# Changing a nanobody against a tetratricopeptide repeat protein

The target is a tetratricopeptide repeat protein from Gammaproteobacteria: MALIENLEAMLAQGKDSAMLRFGLGSAYFNERRYDEAIPHLRHCLTLDSGYTAAYKLLGRSLQKQGQPEEAYDVLQIGLEKALASGDKQIEREIRTFLKKNEA

The binder is a nanobody, with this starting sequence: QVQLVESGGGLVQAGGSLRLSCAASGFSQLVWRMEWYRQAPGKEREGPLASVLSGHGTRYADSVKGRFTISRDNAKNTVYLQMNSLKPEDTAVYYCNVRNFLQPPEDGNYWGQGTQVTVSA

The site is largely helical. From the binder's three complementarity-determining regions (CDRs), V31 rests on target Y55, L53 and F101 lie around target I77, and L102 meets target L45. Binder R33 and R99 form salt bridges with target D73 and E70, respectively.

Numbering is sequential along each chain and follows no antibody scheme. All structures and effects on binding are computed, not measured. Each variant is made from and compared with the baseline, the best design so far.

## L53->D

L53->D in CDR2 makes predicted affinity much lower. The leucine lies against target D73, Q76 and I77, whereas the aspartate variant cannot be placed reliably on the target. The change probably removes nonpolar packing while bringing a negative charge beside target D73.

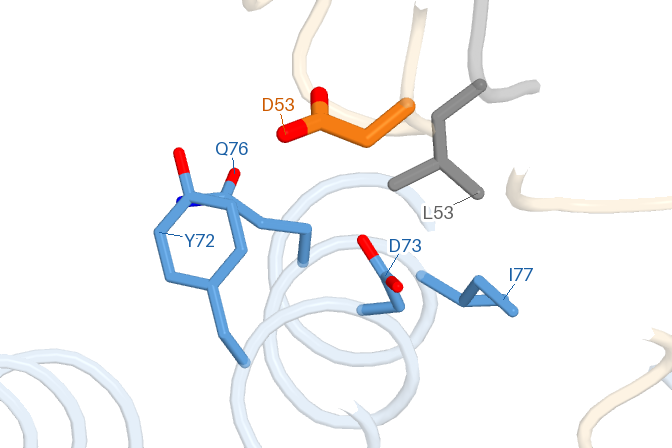
L53->D, with the old side chain gray, the new one orange, and target Y72, D73, Q76 and I77 blue. The close-ups each come from a single predicted structure, whose polar contacts are dashed; the text counts only contacts that most of the models share.

## P48->G

P48->G in the framework gives a large predicted gain and enters the baseline. Neither residue keeps steady contact with the target, so contacts do not explain the result. Proline restricts the backbone, and glycine may let the framework adopt a more suitable shape.

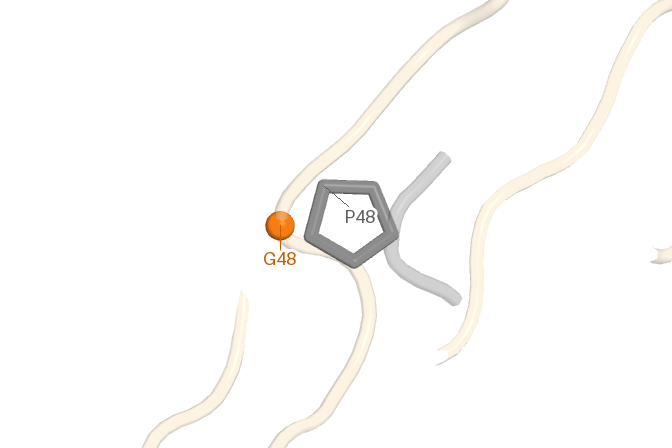
P48->G, with no target residue near enough to show.

## F101->L

With F101->L in CDR3, predicted affinity increases, and the change is carried forward. Phenylalanine lies against target E70, D73, V74 and I77; leucine retains only D73 among these, along with the backbone hydrogen bond to target R42. Elsewhere, binder G57 gains a backbone hydrogen bond to target E80. The smaller side chain may allow CDR2 to settle more favorably.

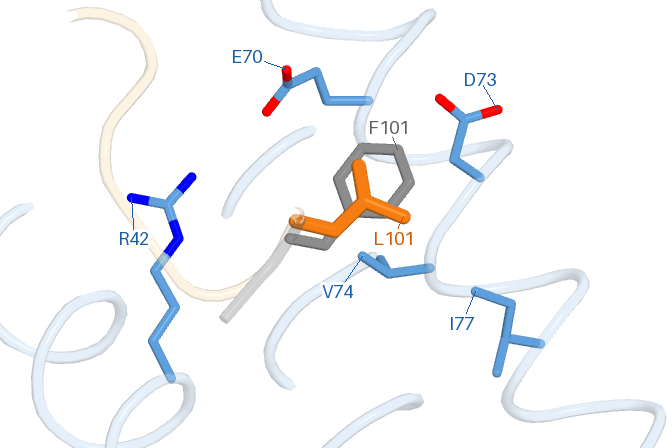
F101->L among target R42, E70, D73, V74 and I77.

## Q103->R

Q103->R in CDR3 leaves predicted affinity about the same and is not kept. Both residues only graze target R42, so the added charge probably has little to act on.

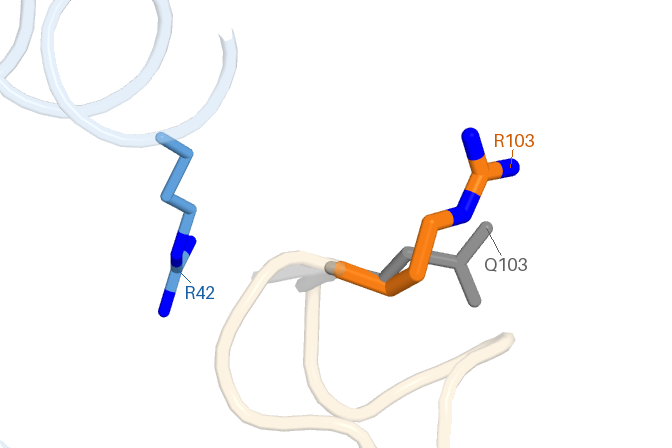
Q103->R beside target R42.

## P104->R

For P104->R in CDR3, the predicted effect is roughly neutral, and the baseline stands. Proline and arginine each make marginal contact with target R42, suggesting that this position contributes little directly.

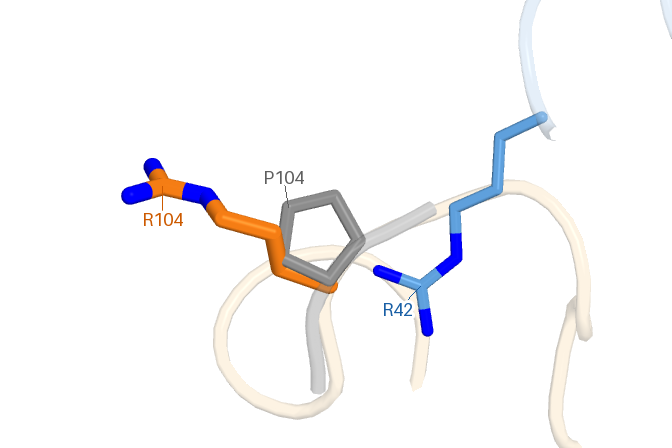
P104->R beside target R42.

## L53->A/S54->K/R99->K/L102->E

L53->A/S54->K/R99->K/L102->E, spanning CDR2 and CDR3, gives a large predicted loss. In the baseline, binder L53 covers target I77, which binder S54 just brushes. Binder R99 pairs with target E70 despite the nearby positive charge of target R42, and binder L102 meets target L45. The variant has no dependable binding geometry. Losing two leucines could be costly, but the four effects cannot be separated.

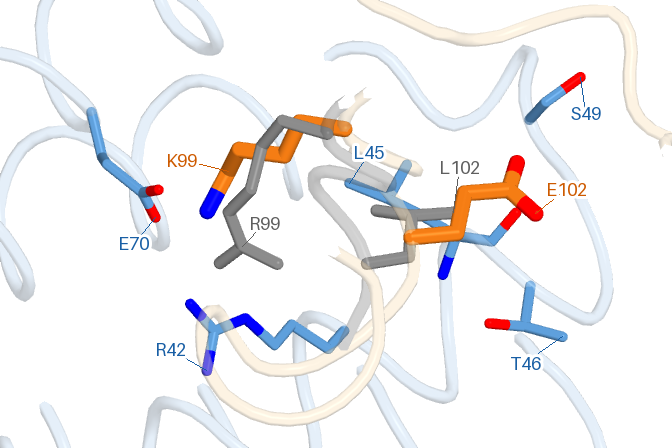
L102->E and R99->K, laid onto the earlier design's pose, with target R42, L45, T46, S49 and E70.

## V31->K/G55->L/R99->H/L102->I

V31->K/G55->L/R99->H/L102->I alters all three CDRs, and predicted affinity decreases sharply. Beforehand, the valine rests on target Y55, the glycine skims target I77 and E80, the arginine pairs with target E70, and the leucine meets target L45. The new complex is too uncertain to assign contacts. Charge at a packing position, crowding in CDR2 and a lost salt bridge are all possible causes.

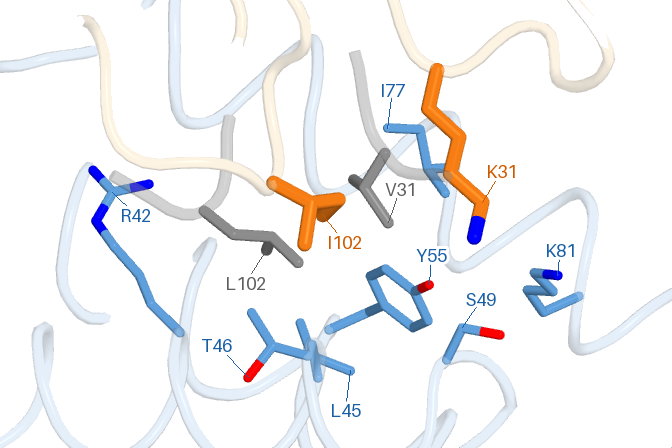
L102->I and V31->K with target R42, L45, T46, S49, Y55, I77 and K81.

## L102->T

The predicted effect of L102->T in CDR3 is negative. Threonine still contacts target L45 and adds a hydrogen bond to target T46, while binder Q103 gains a backbone hydrogen bond to target R42. Leucine's larger nonpolar surface is apparently worth more. New hydrogen bonds often yield little, because polar groups must first give up their bonds to water.

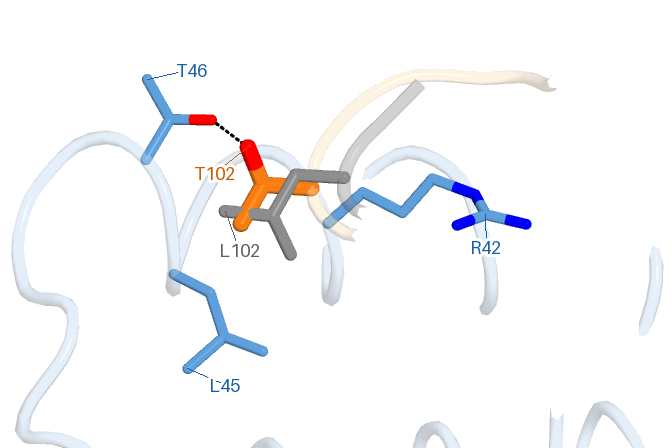
L102->T near target R42, L45 and T46.

## G55->D

After G55->D in CDR2, predicted affinity is much lower. Where glycine hardly reaches target I77 and E80, aspartate presses against E80 and forms a salt bridge with target K81. Binder R33 also gains packing against target D73. However, binder H56 and G57 both lose their backbone hydrogen bonds to target E80. The added side chain may distort the loop, with repulsion between the two acids perhaps contributing.

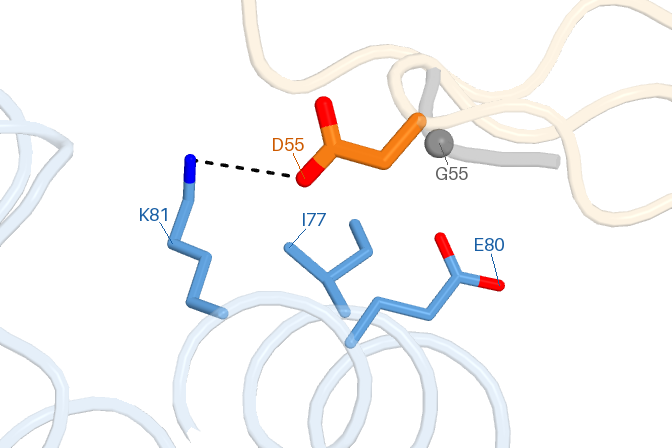
G55->D near target I77, E80 and K81.

## L101->E

L101->E in CDR3 brings a large predicted loss. Leucine touches target D73 and makes a backbone hydrogen bond to target R42; with glutamate, no convincing complex emerges. A carboxylate is probably unwelcome between the target's acidic E70 and D73 and its nonpolar V74 and I77.

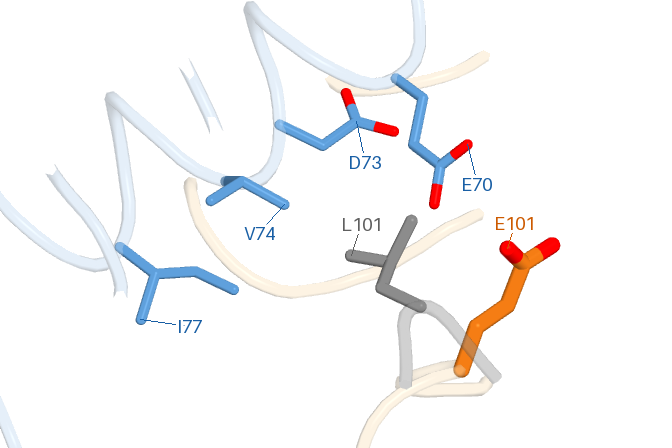
L101->E among target E70, D73, V74 and I77.

## L30->F/G55->N/L101->F/L102->I

The predicted effect of L30->F/G55->N/L101->F/L102->I is strongly negative. In CDR1, F30 loses leucine's contact with target S49. In CDR3, F101 adds packing against target V74 and I77, and I102 against target T46. In CDR2, N55 hydrogen bonds to target E80, but binder H56 and G57 lose their backbone bonds to it.

No single change can be blamed. Still, the same bonds disappear with both aspartate and uncharged asparagine at position 55, which suggests that the loop depends on glycine's small size or backbone freedom.

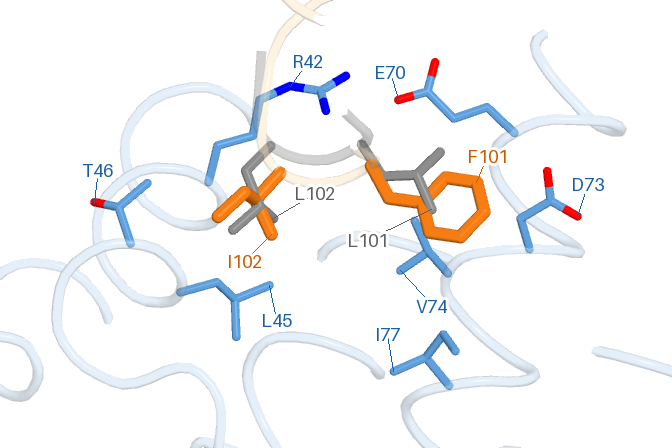
L101->F and L102->I with target R42, L45, T46, E70, D73, V74 and I77.

## S28->T/S51->L/P104->R/P105->R

With S28->T/S51->L/P104->R/P105->R, predicted affinity is higher, and all four changes join the baseline. Binder positions 28 (CDR1) and 51 (CDR2) have no persistent target contact before or after. In CDR3, position 104 still only grazes target R42, while R105 reaches target Q67, a contact proline lacks. Binder H56 adds a hydrogen bond to target E80, and binder L101 loses its packing against target D73. The new contacts may help, but the gain belongs to the group; P104->R alone was neutral.

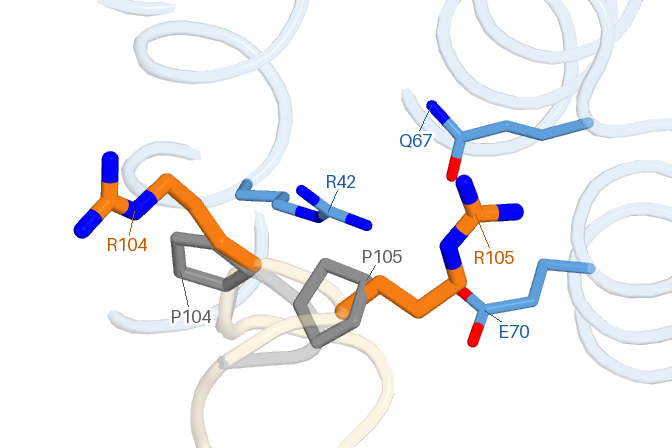
P105->R and P104->R with target R42, Q67 and E70.

## V31->A

V31->A in CDR1 decreases predicted affinity. Valine sits against target Y55, whereas alanine scarcely reaches target Y55 and I77. The two missing methyl groups probably supply useful packing, which a new contact between binder L101 and target V74 does not replace.

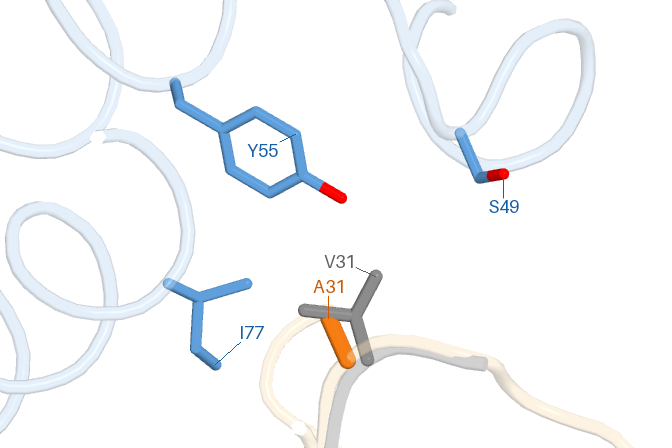
V31->A near target S49, Y55 and I77.

## L30->I/G48->P/N100->D/Q103->R

L30->I/G48->P/N100->D/Q103->R results in a predicted loss. Contacts offer no explanation: binder position 30 still meets target S49, positions 48 and 100 remain without steady partners, and 103 still brushes target R42. The restored framework proline is a reasonable suspect, given the earlier result for P48->G, although this variant does not isolate it.

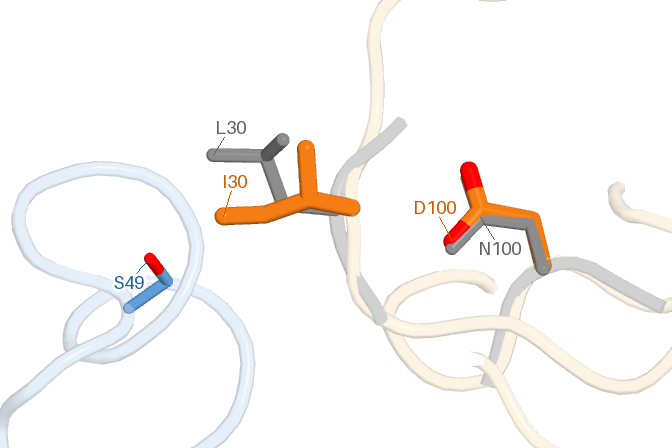
L30->I and N100->D with target S49.

## Q103->K

With Q103->K in CDR3, predicted affinity is essentially unchanged, so glutamine stays. Lysine, like glutamine, makes only glancing contact with target R42.

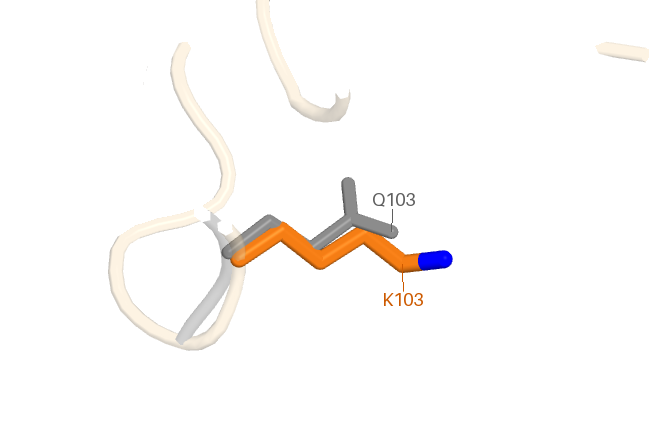
Q103->K, with no target residue close enough to draw.

## Q103->R

Q103->R, now in the baseline containing R104 and R105, has a roughly neutral predicted effect and is not adopted. Contact with target R42 remains marginal, consistent with a position at the rim of the interface.

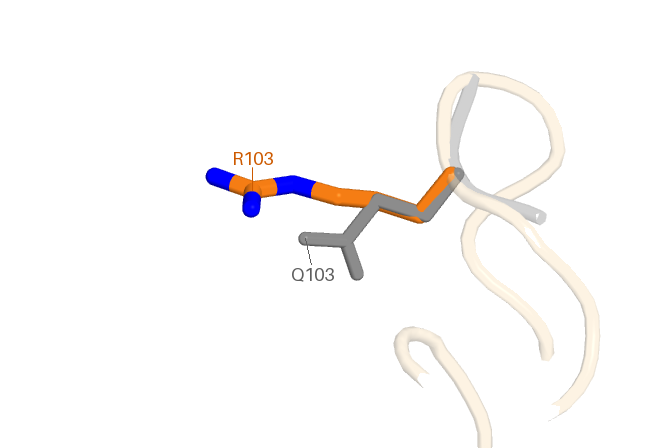
Q103->R, with no target residue within drawing range.

## What the target wants from a binder

The best design carries S28->T/P48->G/S51->L/F101->L/P104->R/P105->R. Its predicted affinity is much higher than that of the starting nanobody, and its interface is modelled with confidence.

Its sequence is: QVQLVESGGGLVQAGGSLRLSCAASGFTQLVWRMEWYRQAPGKEREGGLALVLSGHGTRYADSVKGRFTISRDNAKNTVYLQMNSLKPEDTAVYYCNVRNLLQRREDGNYWGQGTQVTVSA

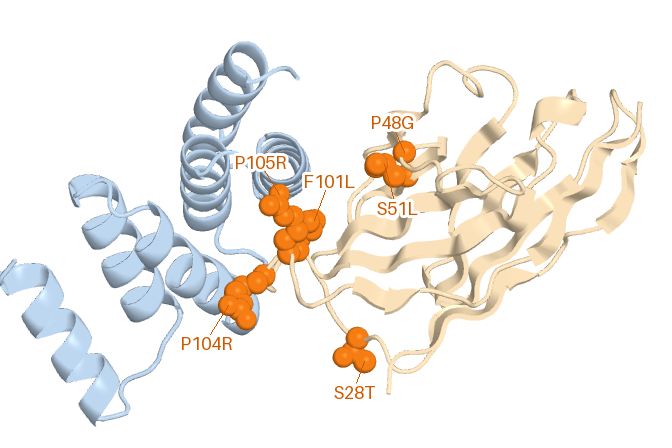
The final complex, with the target pale blue, the binder pale orange, and side chains that differ from the start as orange spheres.

The predictions favor aliphatic side chains at the main packing positions: binder V31 against target Y55, L53 against target D73, Q76 and I77, and L102 against target R42, L45 and T46. At binder position 101, which touches target E70 and makes a backbone hydrogen bond to target R42, they prefer leucine to phenylalanine.

Polar contacts complete the modelled interface. The binder's arginines R33, R59 and R99 pair with the acidic patch of target E70 and D73. Binder H56 and G57 hold target E80 through backbone hydrogen bonds, apparently helped by glycine at 55. In the framework, glycine is favored over proline at 48, while at the rim, position 103 accepts glutamine, lysine or arginine.

The predictions disfavor acidic residues at binder positions 53, 55 and 101, and smaller side chains at 31 and 102. They also caution against adding a hydrogen bond or salt bridge at the expense of nonpolar packing or the backbone bonds to target E80.